# Nanobody recognition of an Asticcacaulis RraB domain protein

The target was the regulator of ribonuclease activity B domain-containing protein from an unclassified Asticcacaulis.

Target sequence: MMKTIAVTAVLALACGLPAYAQDKAAPSASEALFADMKAHAPWDTSGDLLWTFYFVGPDKADLQAVASLLAAKGYTVVDIRLQDNADKAAPALLQLQVEKVEHLTPAKLDAREQELYTLAEGHGEVLYDGMDVGPAQ

Starting nanobody, numbered sequentially along the chain: QVQLQESGGGLVQAGGSLRLSCAASAAISIFRYVGWYRQAPGKERAAAAAARGPGRTYAADSVKGRFTISRDNAKNTVYLQMNSLKPEDTAVYYCAARPYYSRDFDYWGQGTQVTVSS

Predicted starting complex, target first:
Amino acid sequence: MMKTIAVTAVLALACGLPAYAQDKAAPSASEALFADMKAHAPWDTSGDLLWTFYFVGPDKADLQAVASLLAAKGYTVVDIRLQDNADKAAPALLQLQVEKVEHLTPAKLDAREQELYTLAEGHGEVLYDGMDVGPAQ
Amino acid sequence: QVQLQESGGGLVQAGGSLRLSCAASAAISIFRYVGWYRQAPGKERAAAAAARGPGRTYAADSVKGRFTISRDNAKNTVYLQMNSLKPEDTAVYYCAARPYYSRDFDYWGQGTQVTVSS
């Protein structure tokens, strides 16, 4: 048996006005780091790497609290020491060094650093002072 | 590899100002440290001003309040604004930077001469 249904189609014009064709956005800071590291680091940059993170502050107890939280999250606490490169004009700061062997991407590094900034903000005058990256072994 | 090129040096009278530029061939966001060092005749090279990570800066006591380090990430350039210059600021000024992936390897520029006359 026939079924004839005439449906008047409403033309849905998918008018994408051409957006301004901006070229690709410049790489993020983390994207630039990964690209430059791959090109220039004197060691194998693939796979798991040793990520080192630094915190600084005037109060050892605040840094010890941060260290304890990070140890519970699987970081290795290396030490708390006076920061070696302190300018003679700047107050002496203590430096906490922690490490983790892991595979990070630029996006995961950005997320990690945001977490570390937030952690430092919760602990008095502690500042997250950046990271280093090197070979896992 | 990554190259640093200083510019903006020259002769200036005491009390004057200069702005040094350090152009990098890579994104300056890769540097954990970037700074300006100077070497006066017969002296050892010493830090004048430095930037660490995205926000912290330092200046030596001898230039504090007179020299300011800044960055322009879009131009991959680090600046040293030098104000109220004194004859003792006469030196060769070097830009230096350390990437996040290099513990002990710094990149250095060739240096630019700054001469402050009385």
């Amino acid at each position: 048996m026939m079924k004839t249904i005439a449906v008047t189609a409403v033309l849905a014009l998918a008018c994408g006005l051409p957006a301004y064709a901006q070229d690709k956005a410049a790489p993020s800071a983390s994207e630039a780091l990964f690209a430059d590291m791959k090109a220039h680091a004197p060691w194998d940059t693939s796979g798991d790497l040793l990520w080192t993170f630094y915190f600084v502050g005037p109060d050892k107890a605040d840094l010890q609290a941060v260290a304890s939280l990070l140890a519970a999250k699987g970081y290795t606490v290396v030490d708390i020491r006076l920061q070696d490169n302190a300018d003679k004009a700047a107050p002496a700061l203590l430096q906490l060094q922690v490490e983790k062997v892991e595979h990070l991407t630029p996006a995961k590094l950005d997320a990690r650093e945001q977490e570390l900034y937030t952690l430092a903000e919760g602990h008095g005058e502690v500042l997250y002072d950046g990271m280093d990256v090197g070979p896992a072994q | 590899q990554v190259q640093l090129q200083e510019s903006g040096g020259g002769l200036v009278q005491a009390g004057g100002s200069l702005r040094l530029s350090c152009a990098a061939s890579a994104a300056i966001s890769i540097f954990r440290y970037v700074g300006w060092y100077r070497q006066a005749p017969g002296k050892e090279r010493a830090a004048a001003a430095a930037a660490r990570g995205p926000g912290r800066t330092y200046a030596a006591d001898s230039v504090k309040g007179r020299f300011t380090i800044s960055r322009d990430n879009a131009k991959n350039t680090v600046y040293l604004q030098m104000n109220s210059l004194k004859p003792e600021d006469t030196a060769v000024y070097y830009c230096a930077a350390r990437p996040y992936y290099s513990r002990d390897f710094d990149y250095w520029g060739q240096g630019t001469q700054v001469t402050v006359s009385s």

All structures and effects on binding were computed rather than measured, and they may be mistaken.

## CDR1 and CDR2 at the target's strands

The first design carried R32G in the binder's CDR1, where the arginine had rested against Y54 on a target strand. The mutation was predicted to be deleterious, and the starting nanobody remained the parent sequence, the best design so far. No reliable complex could be modelled. Glycine offers no side chain to the tyrosine and makes a loop more flexible, either of which could have contributed.

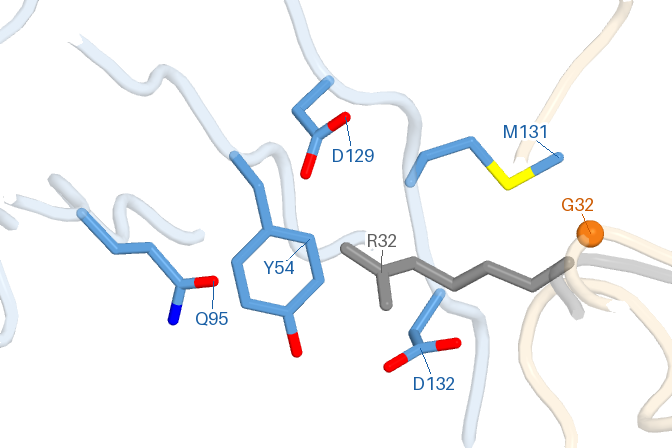
R32G laid onto the earlier pose near target Y54, D129 and M131, with the old side chain gray, the new residue orange and target residues blue. The close-ups each come from a single predicted structure, whose polar contacts are dashed; some don't hold up in repeat predictions, and the text doesn't count them.

R56K+A59P changed CDR2, where R56 had formed a salt bridge with target D129 and A59 had only grazed target D87 and A89. This design was inferior by the score and had no dependable binding pose. Lysine keeps the charge but alters its reach, while proline constrains the backbone, and the two effects could not be separated.

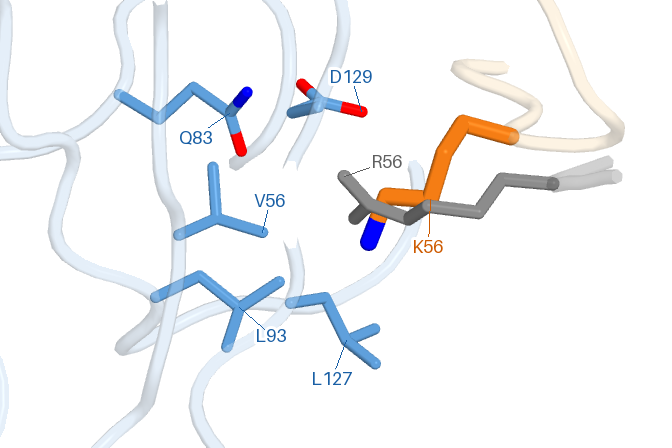
R56K shown with target V56, L127 and D129.

Y33F+R56N replaced the same salt-bridging arginine, along with a CDR1 tyrosine that had no consistent contact with the target. The pair was predicted to be beneficial and became the parent sequence. F33 lay against target D87, N56 hydrogen-bonded to target D129, and the binder's P54 gained contact with target Y117, D129 and G130. A shorter side chain at 56 may have let CDR2 settle closer, although neither mutation was tested alone.

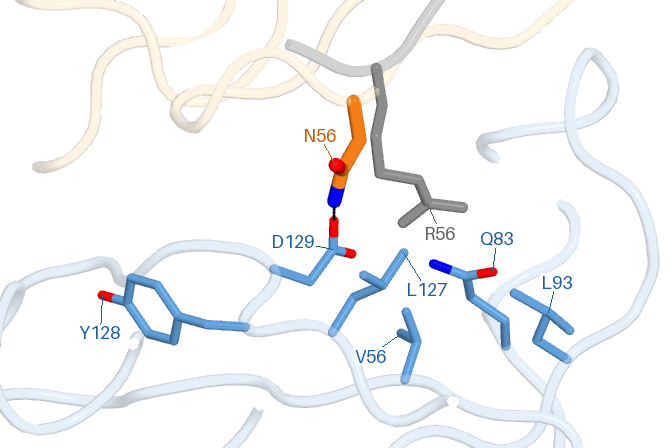
R56N shown with target L127, Y128 and D129.

## CDR3 and the neighboring loops

Y101W enlarged a CDR3 residue that had nestled against target D36, M37, H40, A41 and W43, with hydrogen bonds to D36 and, through the backbone, to W43. It was predicted to be neutral and was not adopted. Tryptophan kept the bond to D36, covered much the same patch and reached target P42, while the binder's Y58 lost a hydrogen bond to target D129. The site seemed to accept either large aromatic side chain able to donate a hydrogen bond.

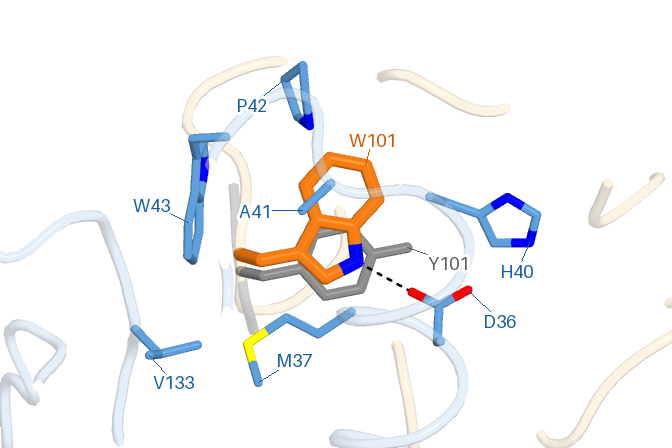
Y101W shown with target D36, M37, H40, P42 and W43.

The design R52N+Y100I altered two loops. In CDR2, R52 had made salt bridges with target D87 and D129. In CDR3, Y100 had leaned on target L33 and M131 and formed a backbone-to-backbone hydrogen bond with V133. The design was far superior by the score, and both mutations were carried forward.

N52 hydrogen-bonded to the side chain and backbone of target D129. I100 preserved the tyrosine's contacts and added side-chain packing against V133, and the binder's R32 gained contact with target D132. Isoleucine is hydrophobic and favors an extended backbone, which plausibly suited pairing with a target strand, but this design did not show how the gain was divided.

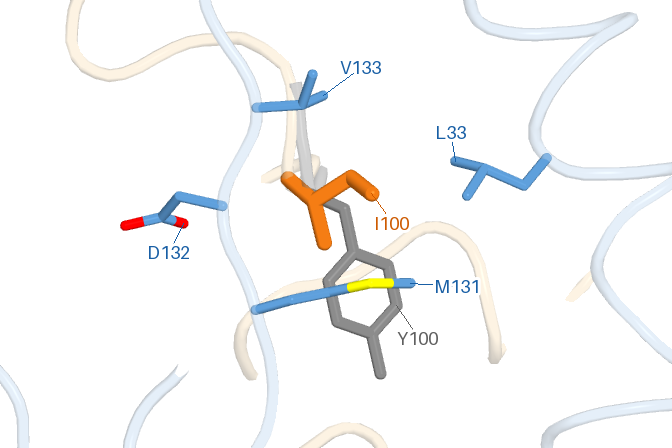
Y100I shown with target L33, M131, D132 and V133.

In T57L+R103Y, the CDR2 threonine had lacked any persistent target contact, and the CDR3 arginine had just brushed target T52 and D132. The combination was predicted to be strongly harmful. Neither new residue engaged the target consistently, the pose shifted, and contact with target D132 passed from the binder's R32 to I100. Removing a positive charge near that aspartate may have mattered, but such sparse contacts did not explain so large a loss.

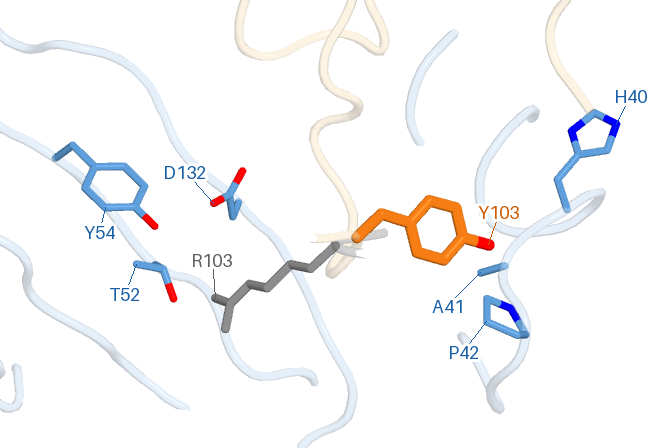
R103Y shown with target T52, Y54 and D132.

Y101T put a small, branched residue in place of the ring that spanned the target from D36 to W43. It was predicted to be highly deleterious, and no credible pose emerged. Threonine also has a hydroxyl, but it was probably too short to reach D36 or fill the space that tyrosine and tryptophan had occupied.

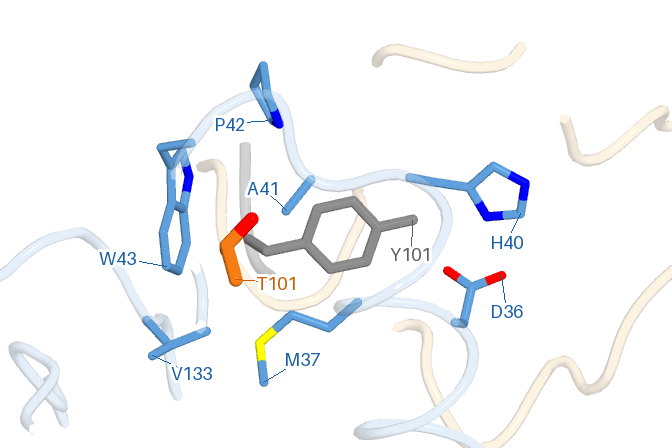
Y101T laid onto the earlier pose, with target D36, M37, H40 and W43.

## The target's helix and the D129 region

A27N+I30L changed the part of CDR1 facing a target helix. A27 had been in marginal contact with target A32, and I30 had sat against target L33 and D36. The design was far inferior by the score. N27 only skimmed the helix, whereas L30 kept the isoleucine's partners and added target A32. However, the pose moved, costing N52 its bond to the backbone of target D129 and I100 its packing on target V133. A small local change may therefore have displaced better contacts in the other loops.

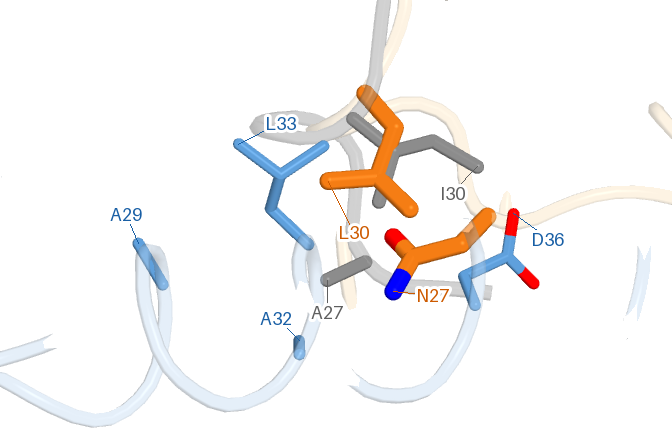
A27N+I30L shown with target A29, A32, L33 and D36.

N52R restored the original arginine in place of the asparagine bonded to target D129. The reversal was predicted to be harmful. Arginine did not recover its earlier salt bridges and made only glancing contact with target Q83, D84, N85 and D129. The binder's P54 and N56 also lost their hold on target Y128. This single mutation showed that asparagine itself was preferred in the presence of I100, probably because its short amide fitted close to D129.

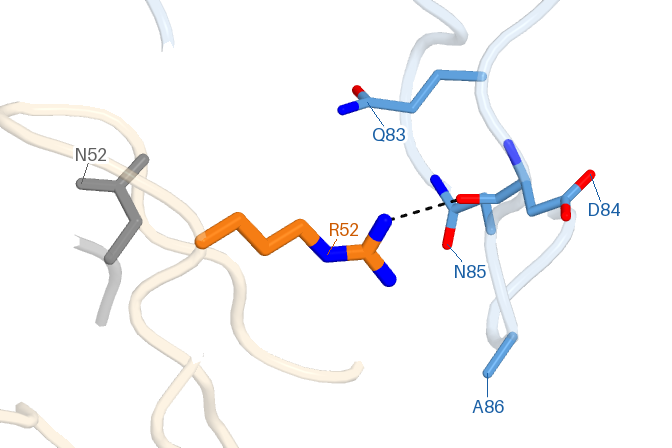
N52R, with the old binder laid onto the new pose, near target Q83, D84, N85 and A86.

## The CDR3 tyrosine and its flanking contacts

With Y101K, a flexible, positively charged chain replaced the tyrosine that hydrogen-bonded to target D36 and packed beside M37 and W43. The score placed this design far below the parent sequence, and its pose was uncertain. Lysine could in principle pair with D36, but it lacks the broad, flat surface that this patch appeared to need.

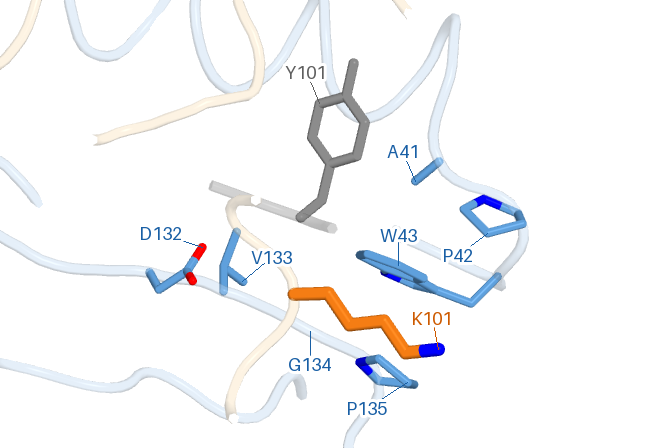
Y101K shown with target W43, D132 and V133.

Y58G+A59D altered the end of CDR2. Y58 had contacted target Q83 and K88 and hydrogen-bonded to D129, while A59 had lightly touched target A89 and A90. The pair was predicted to be severely deleterious, with no trustworthy model of the complex. Glycine removed both the ring and its hydroxyl, and aspartate added negative charge near an already acidic region. Either could have been responsible.

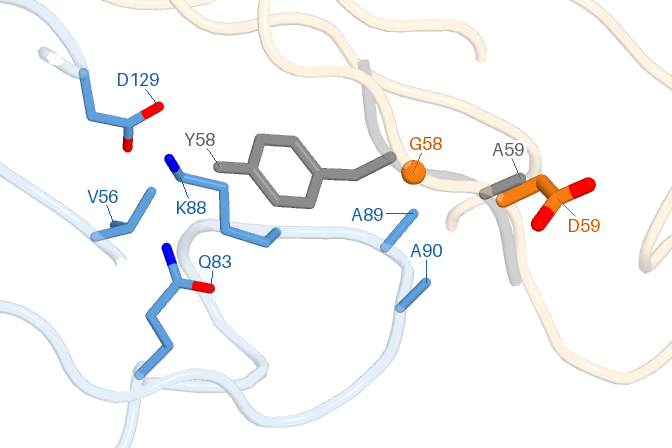
Y58G+A59D laid onto the earlier pose, with target Q83, K88, A89, A90 and D129.

R32H returned to the CDR1 arginine, which by then packed against target Y54 and D132 and held D129 through a salt bridge and a bond to its backbone. The result was inferior by the score. Histidine stayed against Y54 and hydrogen-bonded to the backbone of target M131, but no longer engaged D129. Taken with the glycine design, this suggested that arginine's length and charge both served this acidic site.

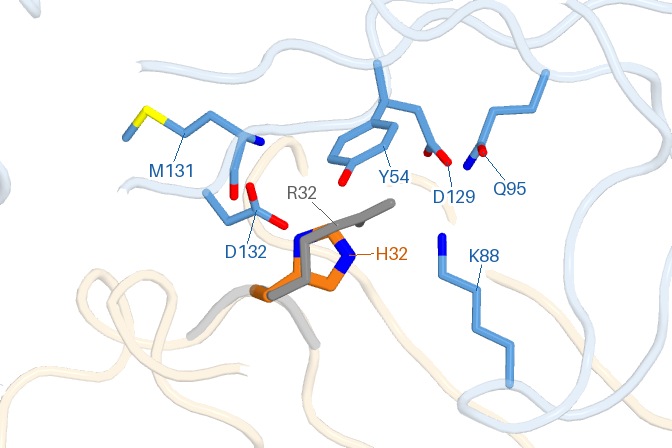
R32H shown with target Y54, D129, M131 and D132.

A59S+Y101Q combined a small change at the alanine that grazed target A89 and A90 with replacement of the tyrosine lying between target D36 and W43. It was predicted to be very harmful and yielded no convincing pose. Glutamine can donate a hydrogen bond but has no ring, so the result agreed with the threonine and lysine designs, though a contribution from A59S could not be excluded.

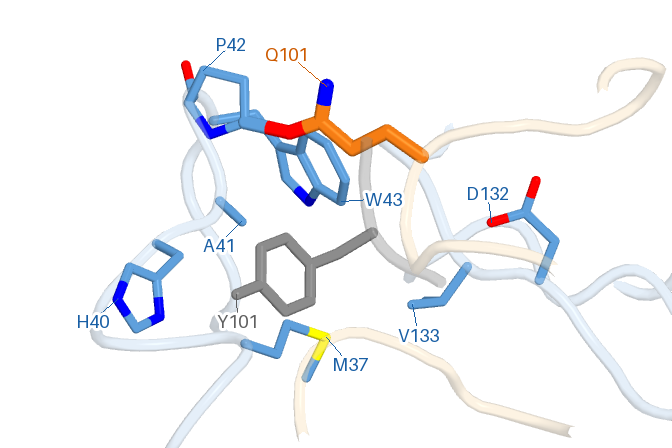
Y101Q shown with target M37, H40, W43 and V133.

N52Y+Y101F exchanged the amide bonded to target D129 for a bulky ring and removed the hydroxyl from the tyrosine bonded to target D36. This design was markedly inferior by the score, and the binder could not be placed with confidence. Y52 may have crowded D129, and F101 had no side-chain donor for D36. Because the mutations came together, the importance of that hydroxyl remained unproven.

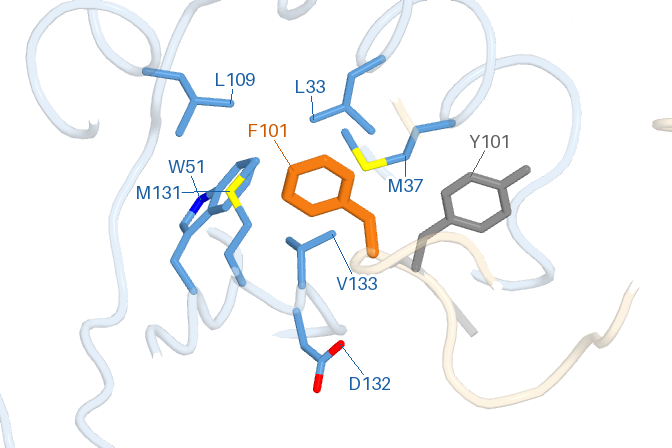
Y101F laid onto the earlier pose, with target L33, M37, M131 and V133.

## The helix edge and the CDR2 turn

A26R lengthened a CDR1 residue that had scarcely reached target D36. It was predicted to be helpful and joined the parent sequence. R26 packed against target D36 and H40, forming a salt bridge with the aspartate and a hydrogen bond with the histidine. Elsewhere, Y101 gained contact with target L33, while N52 lost its bond to the backbone of target D129. The benefit probably came from reaching polar groups on the helix that alanine could not use.

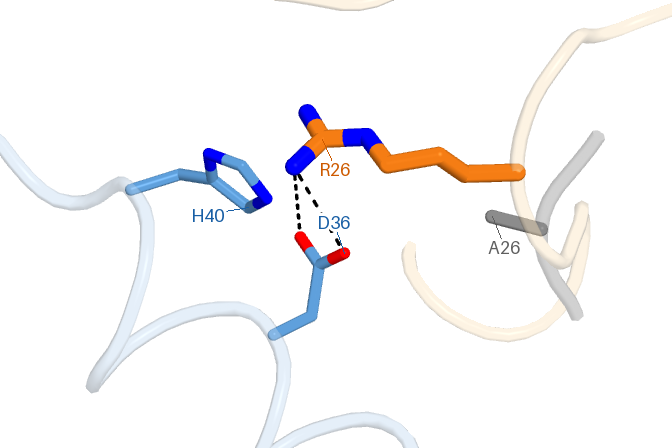
A26R shown with target D36 and H40.

In I30E+P54L, the isoleucine had been lying against target L33 and D36, and the CDR2 proline against target Y117, Y128, D129 and G130. The pair was predicted to be strongly deleterious, and no reliable pose was found. Glutamate would bring a negative charge beside a leucine and an aspartate, while leucine at 54 would add bulk and give up proline's rigidity. Their separate costs were unknown.

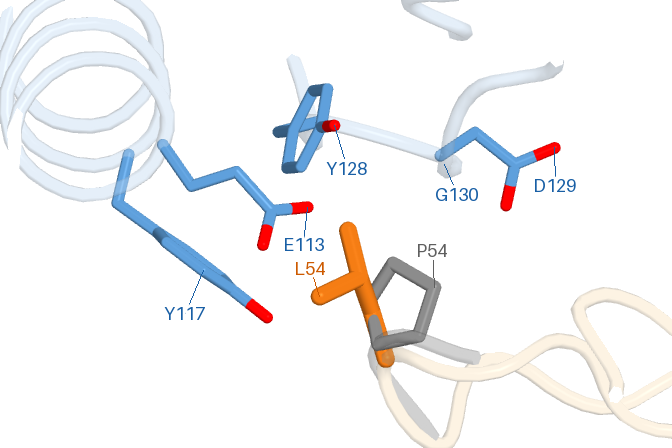
P54L laid onto the earlier pose, with target Y117, Y128, D129 and G130.

N56M replaced the CDR2 amide that hydrogen-bonded to target D129 and the backbone of Y128. The mutation was predicted to be harmful and was not kept. Methionine packed against target V56, L127 and D129, but made neither hydrogen bond. The added nonpolar contact apparently did not compensate for those polar interactions.

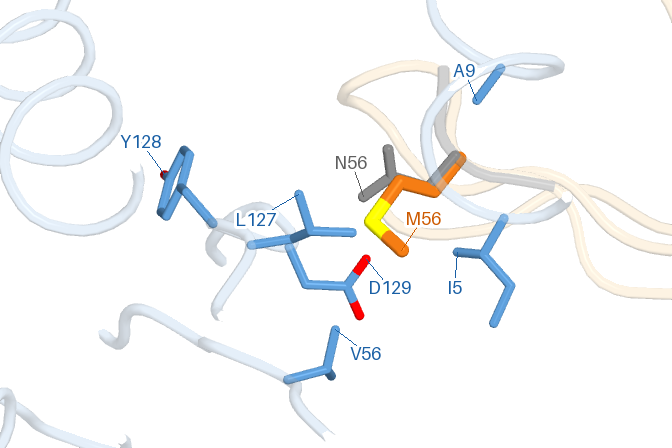
N56M, with the old binder laid onto the new pose, near target V56, L127, Y128 and D129.

## The assembled interface

The best design carried A26R+Y33F+R52N+R56N+Y100I. It was far superior to the starting nanobody by the score, and its interface was modelled with confidence.

Final sequence: QVQLQESGGGLVQAGGSLRLSCAASRAISIFRFVGWYRQAPGKERAAAAAANGPGNTYAADSVKGRFTISRDNAKNTVYLQMNSLKPEDTAVYYCAARPIYSRDFDYWGQGTQVTVSS

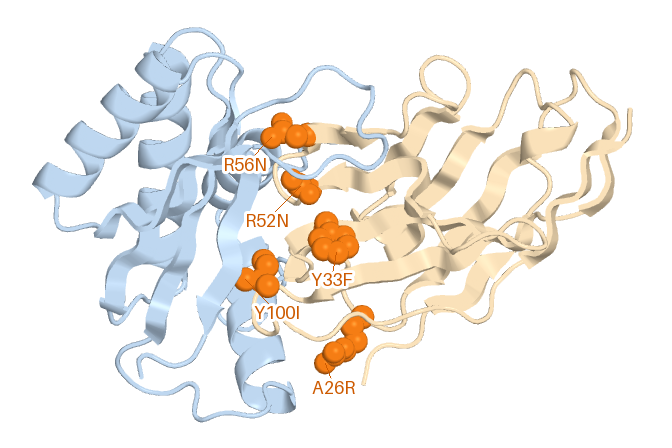
The whole final complex, with the target pale blue, the binder pale orange and side chains that differ from the start as orange spheres.

Along the target's helix, the predictions favored a long, positive side chain at binder position 26 to reach D36 and H40, with isoleucine retained at 30 against L33. Position 101 needed a large aromatic residue, tyrosine or tryptophan, that covered the patch from M37 to W43 and bonded to D36. Beside it, the favored design had a hydrophobic isoleucine at 100, with its backbone paired to target V133, and R103 in a salt bridge with target D132.

Around target D129, the predictions favored short amides at binder positions 52 and 56, supported by R32 against target Y54, the compact P54 and the hydrogen-bonding Y58. They argued against shortening R32, placing arginine at 52 or methionine at 56, and removing the ring at 101. Designs that added acidic residues at 30 or 59 also fared poorly, although each carried a second mutation. Opposite charge alone was thus a weak guide to predicted binding, and a side chain also needed the length and shape to meet its partner without disturbing the neighboring loops.